The target is an MSP domain-containing protein from Strongyloidea, possibly a single domain of it.

Target sequence: MALMATPNSLIFDAKGGKAQYTLINSSQTNLVYKLKCNNYVNYKFSMMEGYIGAGDKQNIEITRTKGPPGKDLFFLHYAVAPEGSKNPQEVCTYVKPIATIFVDMYAYL

Starting minibinder, 76 residues: EEPVPIWLEVFARSDVDYRLAKGDIGPRADAVFEDMTELFLMELEEDHPGKYSEADKARLRRLGRRVFDRVWAERQ

Predicted structure:
Amino acid sequence: MALMATPNSLIFDAKGGKAQYTLINSSQTNLVYKLKCNNYVNYKFSMMEGYIGAGDKQNIEITRTKGPPGKDLFFLHYAVAPEGSKNPQEVCTYVKPIATIFVDMYAYL
Amino acid sequence: EEPVPIWLEVFARSDVDYRLAKGDIGPRADAVFEDMTELFLMELEEDHPGKYSEADKARLRRLGRRVFDRVWAERQ
Repeated sequence: MALMATPNSLIFDAKGGKAQYTLINSSQTNLVYKLKCNNYVNYKFSMMEGYIGAGDKQNIEITRTKGPPGKDLFFLHYAVAPEGSKNPQEVCTYVKPIATIFVDMYAYL
Repeated sequence: EEPVPIWLEVFARSDVDYRLAKGDIGPRADAVFEDMTELFLMELEEDHPGKYSEADKARLRRLGRRVFDRVWAERQ
């Protein structure tokens, strides 16, 4: 697996809070990623796309606003970064994806 | 030239693996296929507003059916 990620799921207080999610590029190539979420009303992400150099790590801080308890998810597409790539927002448009990572987010009262 | 079909296969493999890892497949393969396909098409429209006609989407659903059936069978 070229991109490792931790943790496998996230737990929040339904009233709000912050959590950390770490991407680890364990490959010898630069990677580009793009993140999508099913609930942007209650969840904000410090980064929703970017590049991760070979052997590097990226931390994403996720902030939940107050809302009903339940389950949501985000997923993350990643690919080998094209040489000279300048716009990571287009990763799903022009590059062959390697995989998609799905992450559950649970909110409890 | 064919990035969307390759993308669909990667998404289907990842989605099936995710559902299997959770034990959350549900009782019917068709329900899983419908969820996967609609999520893929919604994301595709979000990333490329107006680029794909209803005929294009119908073609992608048929391709998705073939890809999903193959991936599902491999995981059984």

The site is a surface of strands and nearby loops. Target Leu73, Phe75, Pro97, Ala99 and Phe102 offer nonpolar contacts, alongside His77, Asp104 and several lysines, including Lys34, Lys36, Lys71 and Lys96. Binder helix 1 follows the stretch from target Lys96 to Asp104, while helix 2 faces target Lys34, Lys36, Phe75 and His77. Every structure and outcome here is a computed view of the interface, not a laboratory measurement.

## Mutant 1: positions 14 and 47

With p.Ser14His and p.Asp47Tyr, the binder is predicted to bind worse than the start, which remains the working design. Binder Ser14, in helix 1, hydrogen-bonds to the backbone of target Thr100, and binder Asp47, in helix 2, forms a salt bridge with target Lys34. Histidine may crowd the first site, and tyrosine removes the charge at the second. The mutant has no reliable pose, and neither swap can be blamed alone.

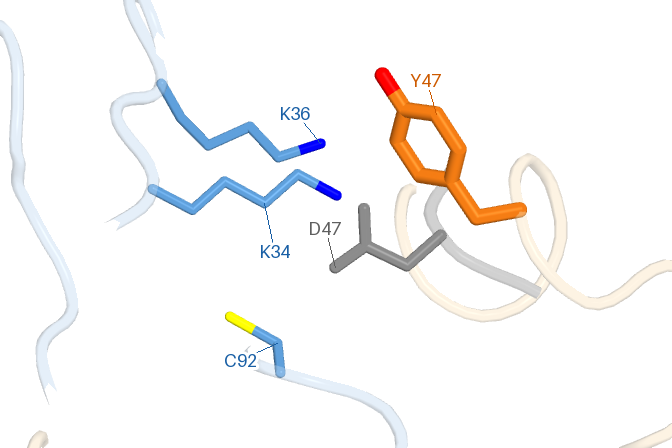
The p.Asp47Tyr swap laid onto the earlier design's pose, with the old side chain gray, the new one orange, and target Lys34, Lys36 and Cys92 blue. Here and below, any dashes link polar atoms that lie close in one sampled model; only those that persist from model to model count as bonds in the text.

## Mutant 2: position 6

The helix 1 swap p.Ile6Asp is predicted to bind far better and enters the working design. Both side chains rest against target Lys96. A carboxylate plausibly suits that positive neighbor better than a hydrocarbon does, although no salt bridge appears. Elsewhere, binder Leu39 and Phe40 gain contact with target Lys36 and Phe75, respectively, while binder Trp7 leaves target His77.

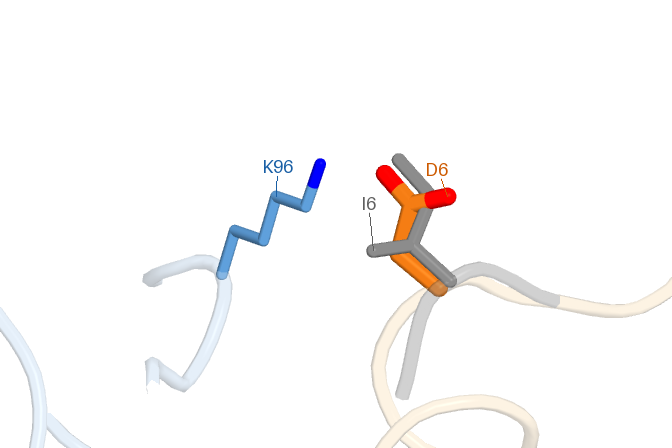
The p.Ile6Asp swap beside target Lys96.

## Mutant 3: positions 24 and 46

Combining p.Asp24Glu and p.Glu46Gln gives far better predicted binding, and both swaps carry forward. Binder position 24, in a loop, makes no lasting target contact with either residue. In helix 2, the salt bridge from Glu46 to target Lys36 gives way to a hydrogen bond and packing from Gln46. Location makes glutamine the likelier contributor, but the pair is not separated. Binder Met42 also gains contact with target Asn38.

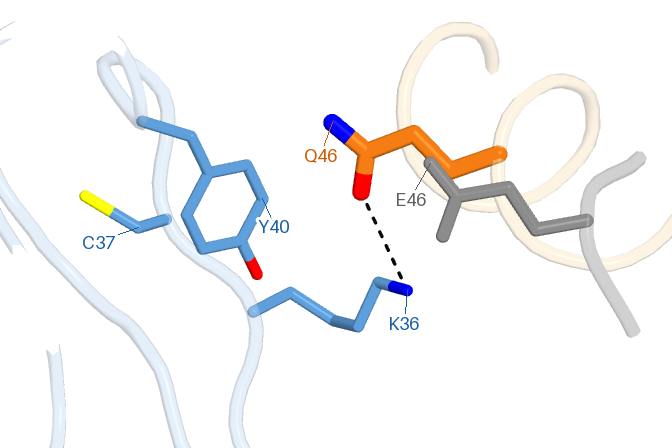
The p.Glu46Gln swap with target Lys36, Cys37 and Tyr40.

## Mutant 4: position 46

The p.Gln46Arg mutant is predicted to bind far worse than the working design. Binder Gln46 offers target Lys36 a neutral hydrogen-bonding partner, whereas arginine brings another positive charge. Repulsion is a reasonable inference, though the mutant cannot be placed with confidence. Glutamine stays.

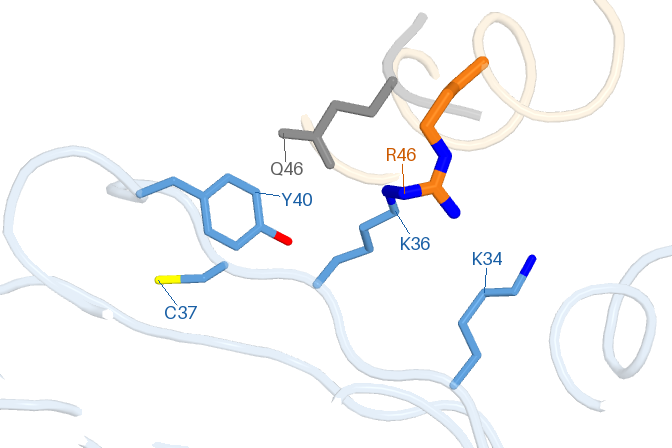
The p.Gln46Arg swap with target Lys34, Lys36, Cys37 and Tyr40.

## Mutant 5: positions 7 and 42

Together, p.Trp7Glu and p.Met42Phe make predicted binding far worse, so neither is kept. In helix 1, Trp7 only grazes target Cys92 and Pro97, and Glu7 settles against Pro97. In helix 2, Met42 lies against target Asn38 and Phe75, but Phe42 finds no stable contact. The rigid ring may fit poorly where methionine can bend, or a charge beside proline may be costly.

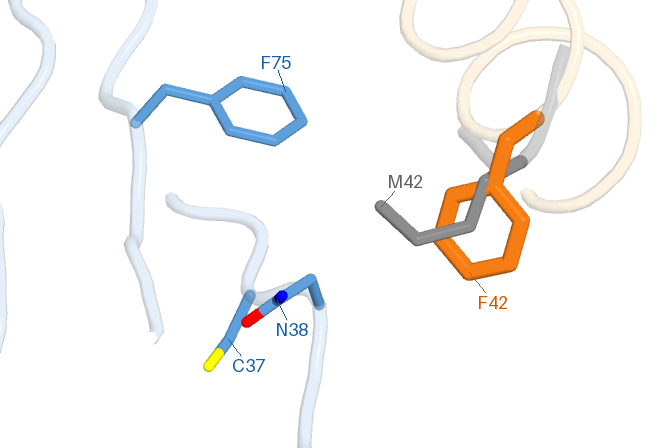
The p.Met42Phe swap with target Cys37, Asn38 and Phe75.

## Mutant 6: positions 10 and 42

A binder carrying p.Val10Ile and p.Met42Ile is predicted to bind far worse and is set aside. Binder Val10, in helix 1, fits against target Pro97 and Ala99, where an extra carbon may be too much. At binder position 42, branched isoleucine may lack methionine's reach toward target Asn38 and Phe75. With the pose uncertain and two swaps at once, both ideas remain tentative.

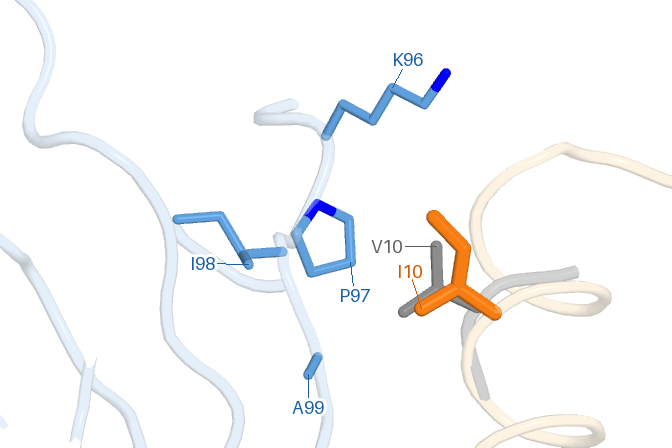
The p.Val10Ile swap with target Lys96, Pro97, Ile98 and Ala99.

## Mutant 7: position 43

After p.Glu43Thr in helix 2, predicted binding is far worse. Binder Glu43 lies across target Lys36, Phe75 and His77 and hydrogen-bonds to the histidine. Threonine keeps only the Lys36 contact, probably because it is too short to span the rest. Helix 1 also loses some packing, and new contacts along helix 2 apparently do not compensate. Glutamate is retained.

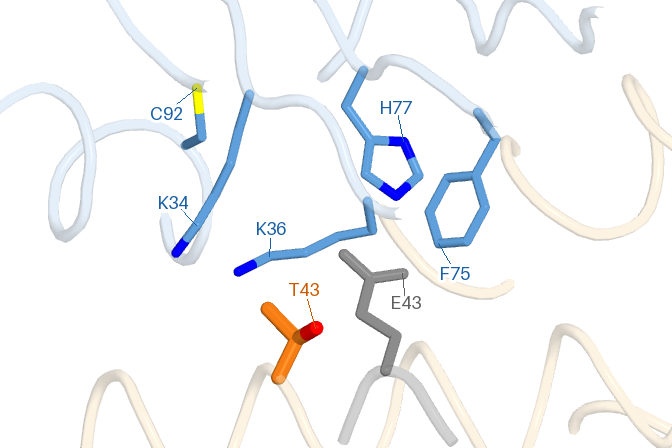
The p.Glu43Thr swap with target Lys36, Phe75 and His77.

## Mutant 8: position 11

Introducing p.Phe11Arg in helix 1 yields a mutant predicted to bind far worse. Binder Phe11 nestles among target Phe75, His77, Thr100 and Phe102, and arginine merely brushes them. A flexible, charged side chain seems a poor substitute for a nonpolar ring in this largely aromatic patch. Despite a new hydrogen bond from binder Lys22 to target Tyr106, the swap is dropped.

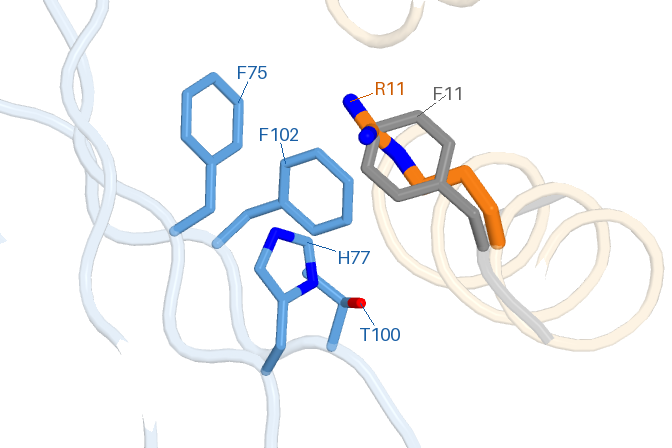
The p.Phe11Arg swap among target Phe75, His77, Thr100 and Phe102.

## Mutant 9: position 18

With p.Tyr18Ala, also in helix 1, the design is predicted to bind far worse. Binder Tyr18 does two jobs, packing against target Phe102 and Asp104 and hydrogen-bonding to the aspartate. Alanine makes no persistent contact, so the loss of both ring and hydroxyl likely explains the result. Tyrosine stays.

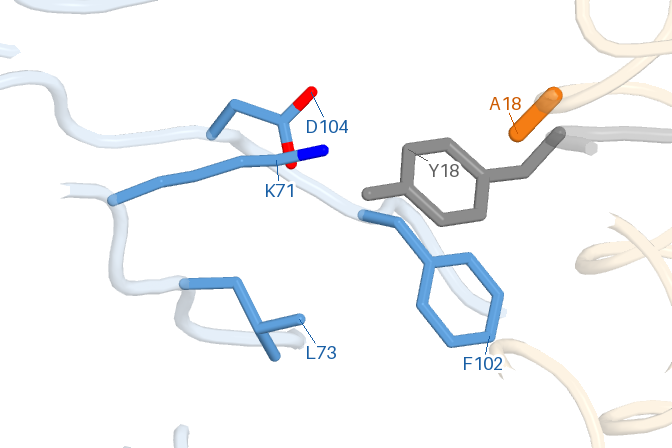
The p.Tyr18Ala swap with target Lys71, Leu73, Phe102 and Asp104.

## Mutant 10: position 46

For p.Gln46Gly, the prediction is far worse binding. Glycine scarcely reaches target Lys36, giving up the hydrogen bond and packing of binder Gln46, and its flexibility may also loosen helix 2. Read with the arginine mutant, this suggests that avoiding a positive charge is not enough: the side chain has to engage the lysine. The working design is unchanged.

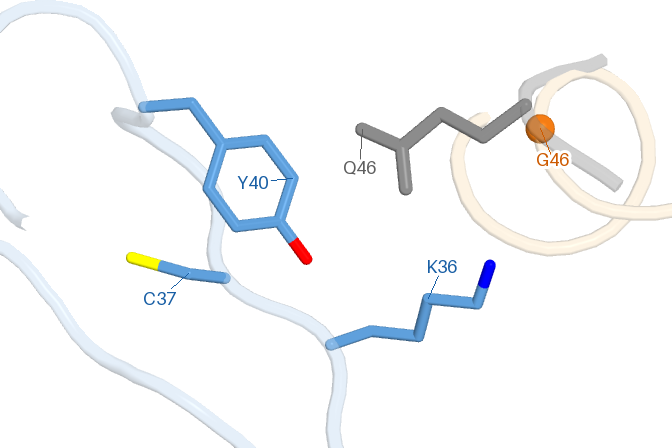
The p.Gln46Gly swap near target Lys36, Cys37 and Tyr40.

## Mutant 11: position 11

The p.Phe11Ser mutant is predicted to bind far worse and is not kept. No dependable pose emerges, but small, polar serine could hardly fill the space that binder Phe11 occupies among target Phe75, His77, Thr100 and Phe102. Serine and arginine both point to a need for nonpolar bulk here.

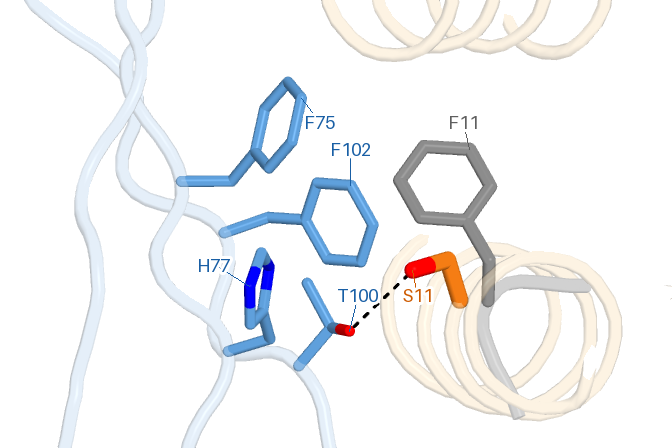
The p.Phe11Ser swap with target Phe75, His77, Thr100 and Phe102.

## Mutant 12: position 43

Making p.Glu43Met leaves predicted binding far worse, so glutamate stays. Methionine has the length that threonine lacks, but no carboxylate to hydrogen-bond with target His77 or complement the nearby lysines. Length alone therefore seems insufficient, although the mutant's placement is too uncertain to show its contacts.

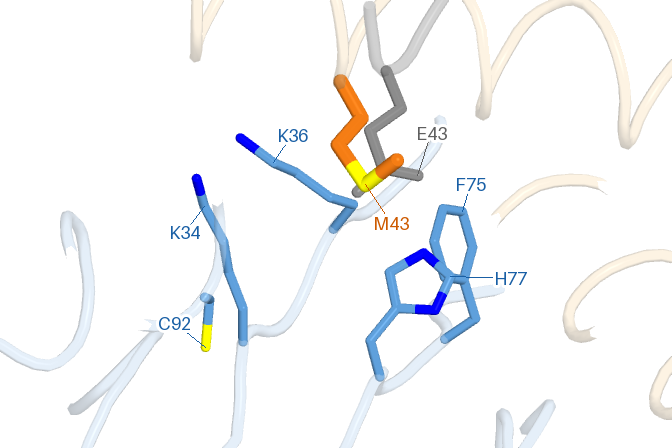
The p.Glu43Met swap with target Lys34, Lys36, Phe75 and His77.

## Mutant 13: position 42

On its own, p.Met42Trp is predicted to bind far worse and is discarded. The complex is not confidently modelled, but a large, rigid indole may not fit where binder Met42 meets target Asn38 and Phe75. A preference for a slim, flexible chain also agrees with the phenylalanine and isoleucine mutants, though each of those carries a second swap.

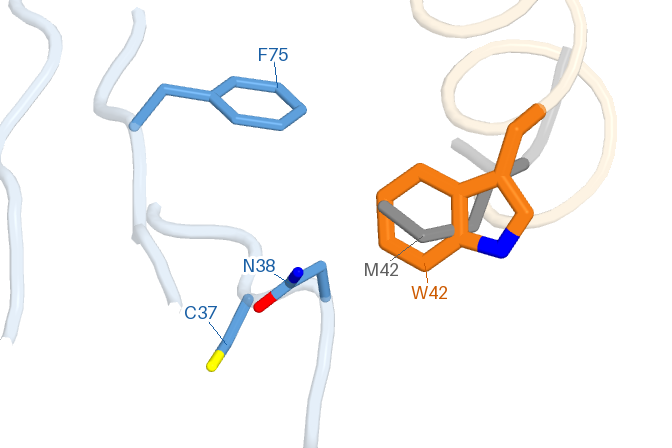
The p.Met42Trp swap near target Cys37, Asn38 and Phe75.

## Mutant 14: positions 6 and 18

Pairing p.Asp6Tyr with p.Tyr18Asp gives far worse predicted binding, and neither carries forward. Binder Tyr6 touches target Lys96 and Pro97 but gives up the negative charge beside the lysine. Binder Asp18 still touches target Phe102, yet loses the packing and hydrogen bond with target Asp104, whose charge it now shares. Earlier single swaps at these positions suggest that both changes could contribute.

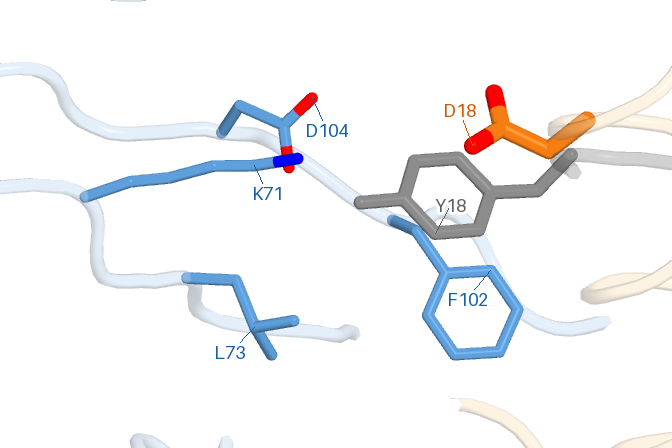
The p.Tyr18Asp swap with target Lys71, Leu73, Phe102 and Asp104.

## Mutant 15: position 15

With p.Asp15Tyr in helix 1, the binder is predicted to bind better and becomes the working design. Both residues contact target Phe102, and an aromatic ring is probably a more suitable partner for it than a carboxylate. Binder Gln46 also gains a hydrogen bond to the backbone of target Cys37, and binder Arg19 no longer sits close to the like charge of target Lys71.

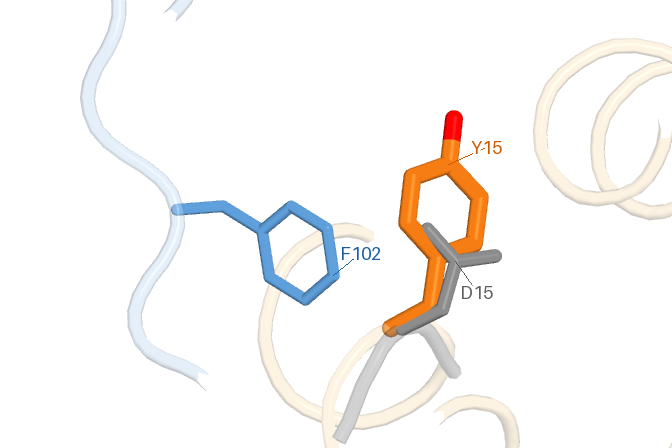
The p.Asp15Tyr swap beside target Phe102.

## Mutant 16: position 14

The p.Ser14Asn mutant is predicted to bind about the same, so serine stays. Asparagine preserves the hydrogen bond to the backbone of target Thr100 and adds packing on target Ala99. Binder Trp7 and Met42 gain contacts, while binder Gln46 loses its hydrogen bond to target Lys36. Position 14 appears to accept either compact polar residue.

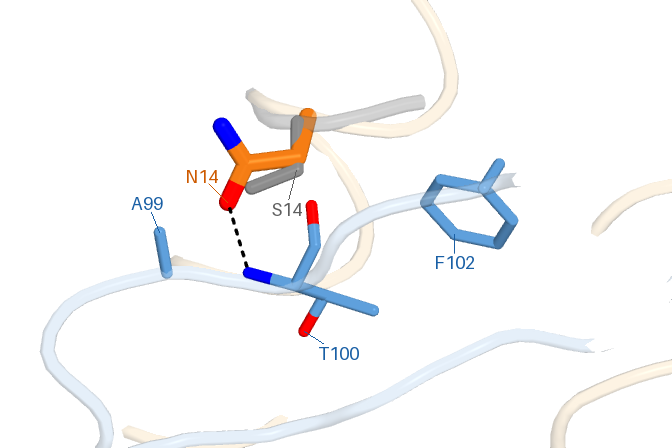
The p.Ser14Asn swap with target Ala99, Thr100 and Phe102.

## Mutant 17: positions 11 and 43

When p.Phe11Tyr accompanies p.Glu43Leu, predicted binding is far worse, and both are dropped. Binder Tyr11 retains only target Phe102, while binder Leu43 retains only target Phe75, so neither reaches target His77. The added hydroxyl may disturb the ring's fit, and leucine cannot replace glutamate's hydrogen bond. Their separate costs are unknown.

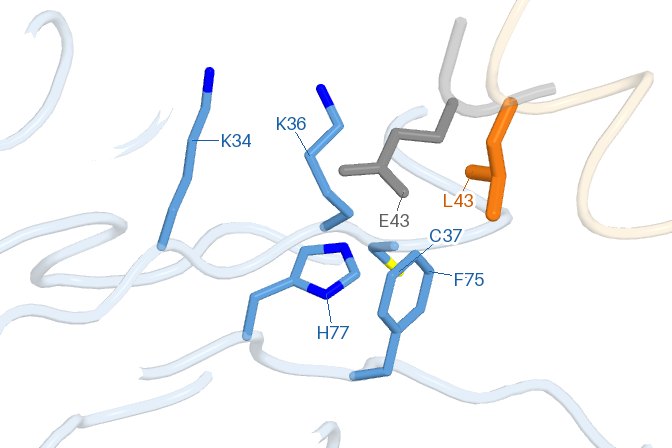
The p.Glu43Leu swap with target Lys36, Phe75 and His77.

## The resulting design

Mutant 15 is the best overall and is predicted to bind far better than the start. It carries p.Ile6Asp, p.Asp15Tyr, p.Asp24Glu and p.Glu46Gln.

Final sequence: EEPVPDWLEVFARSYVDYRLAKGEIGPRADAVFEDMTELFLMELEQDHPGKYSEADKARLRRLGRRVFDRVWAERQ

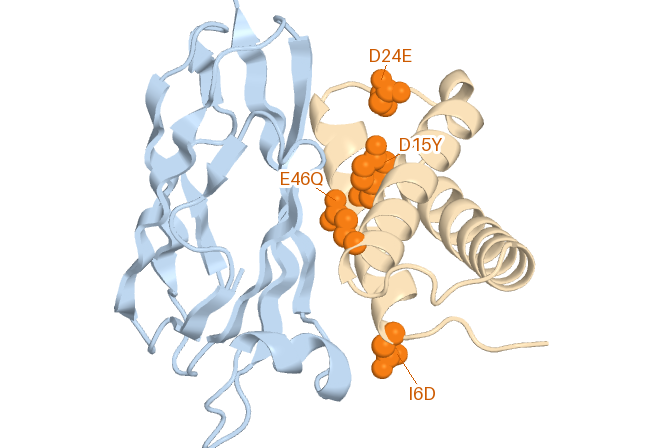
The whole final complex, with the target pale blue, the binder pale orange and the side chains that differ from the start as orange spheres.

## What the target wants

On binder helix 1, the predictions favor aromatic residues around target Phe102: phenylalanine at 11, tyrosine at 15, and tyrosine at 18, which also hydrogen-bonds to target Asp104. They favor aspartate at binder position 6, beside target Lys96, and accept serine or asparagine at 14, bonded to the backbone of target Thr100. Binder Val10 covers target Pro97 and Ala99, though it is never varied alone.

On binder helix 2, they favor flexible methionine at 42, glutamate at 43 to reach target His77, and glutamine at 46 to engage target Lys36 and the Cys37 backbone. Binder Asp47 adds salt bridges to target Lys34 and Lys36, but its individual worth is untested.

The predictions argue against charged or small polar residues at binder position 11, removing the ring at 18, a bulky ring at 42, short or nonpolar replacements at 43, and arginine or glycine at 46.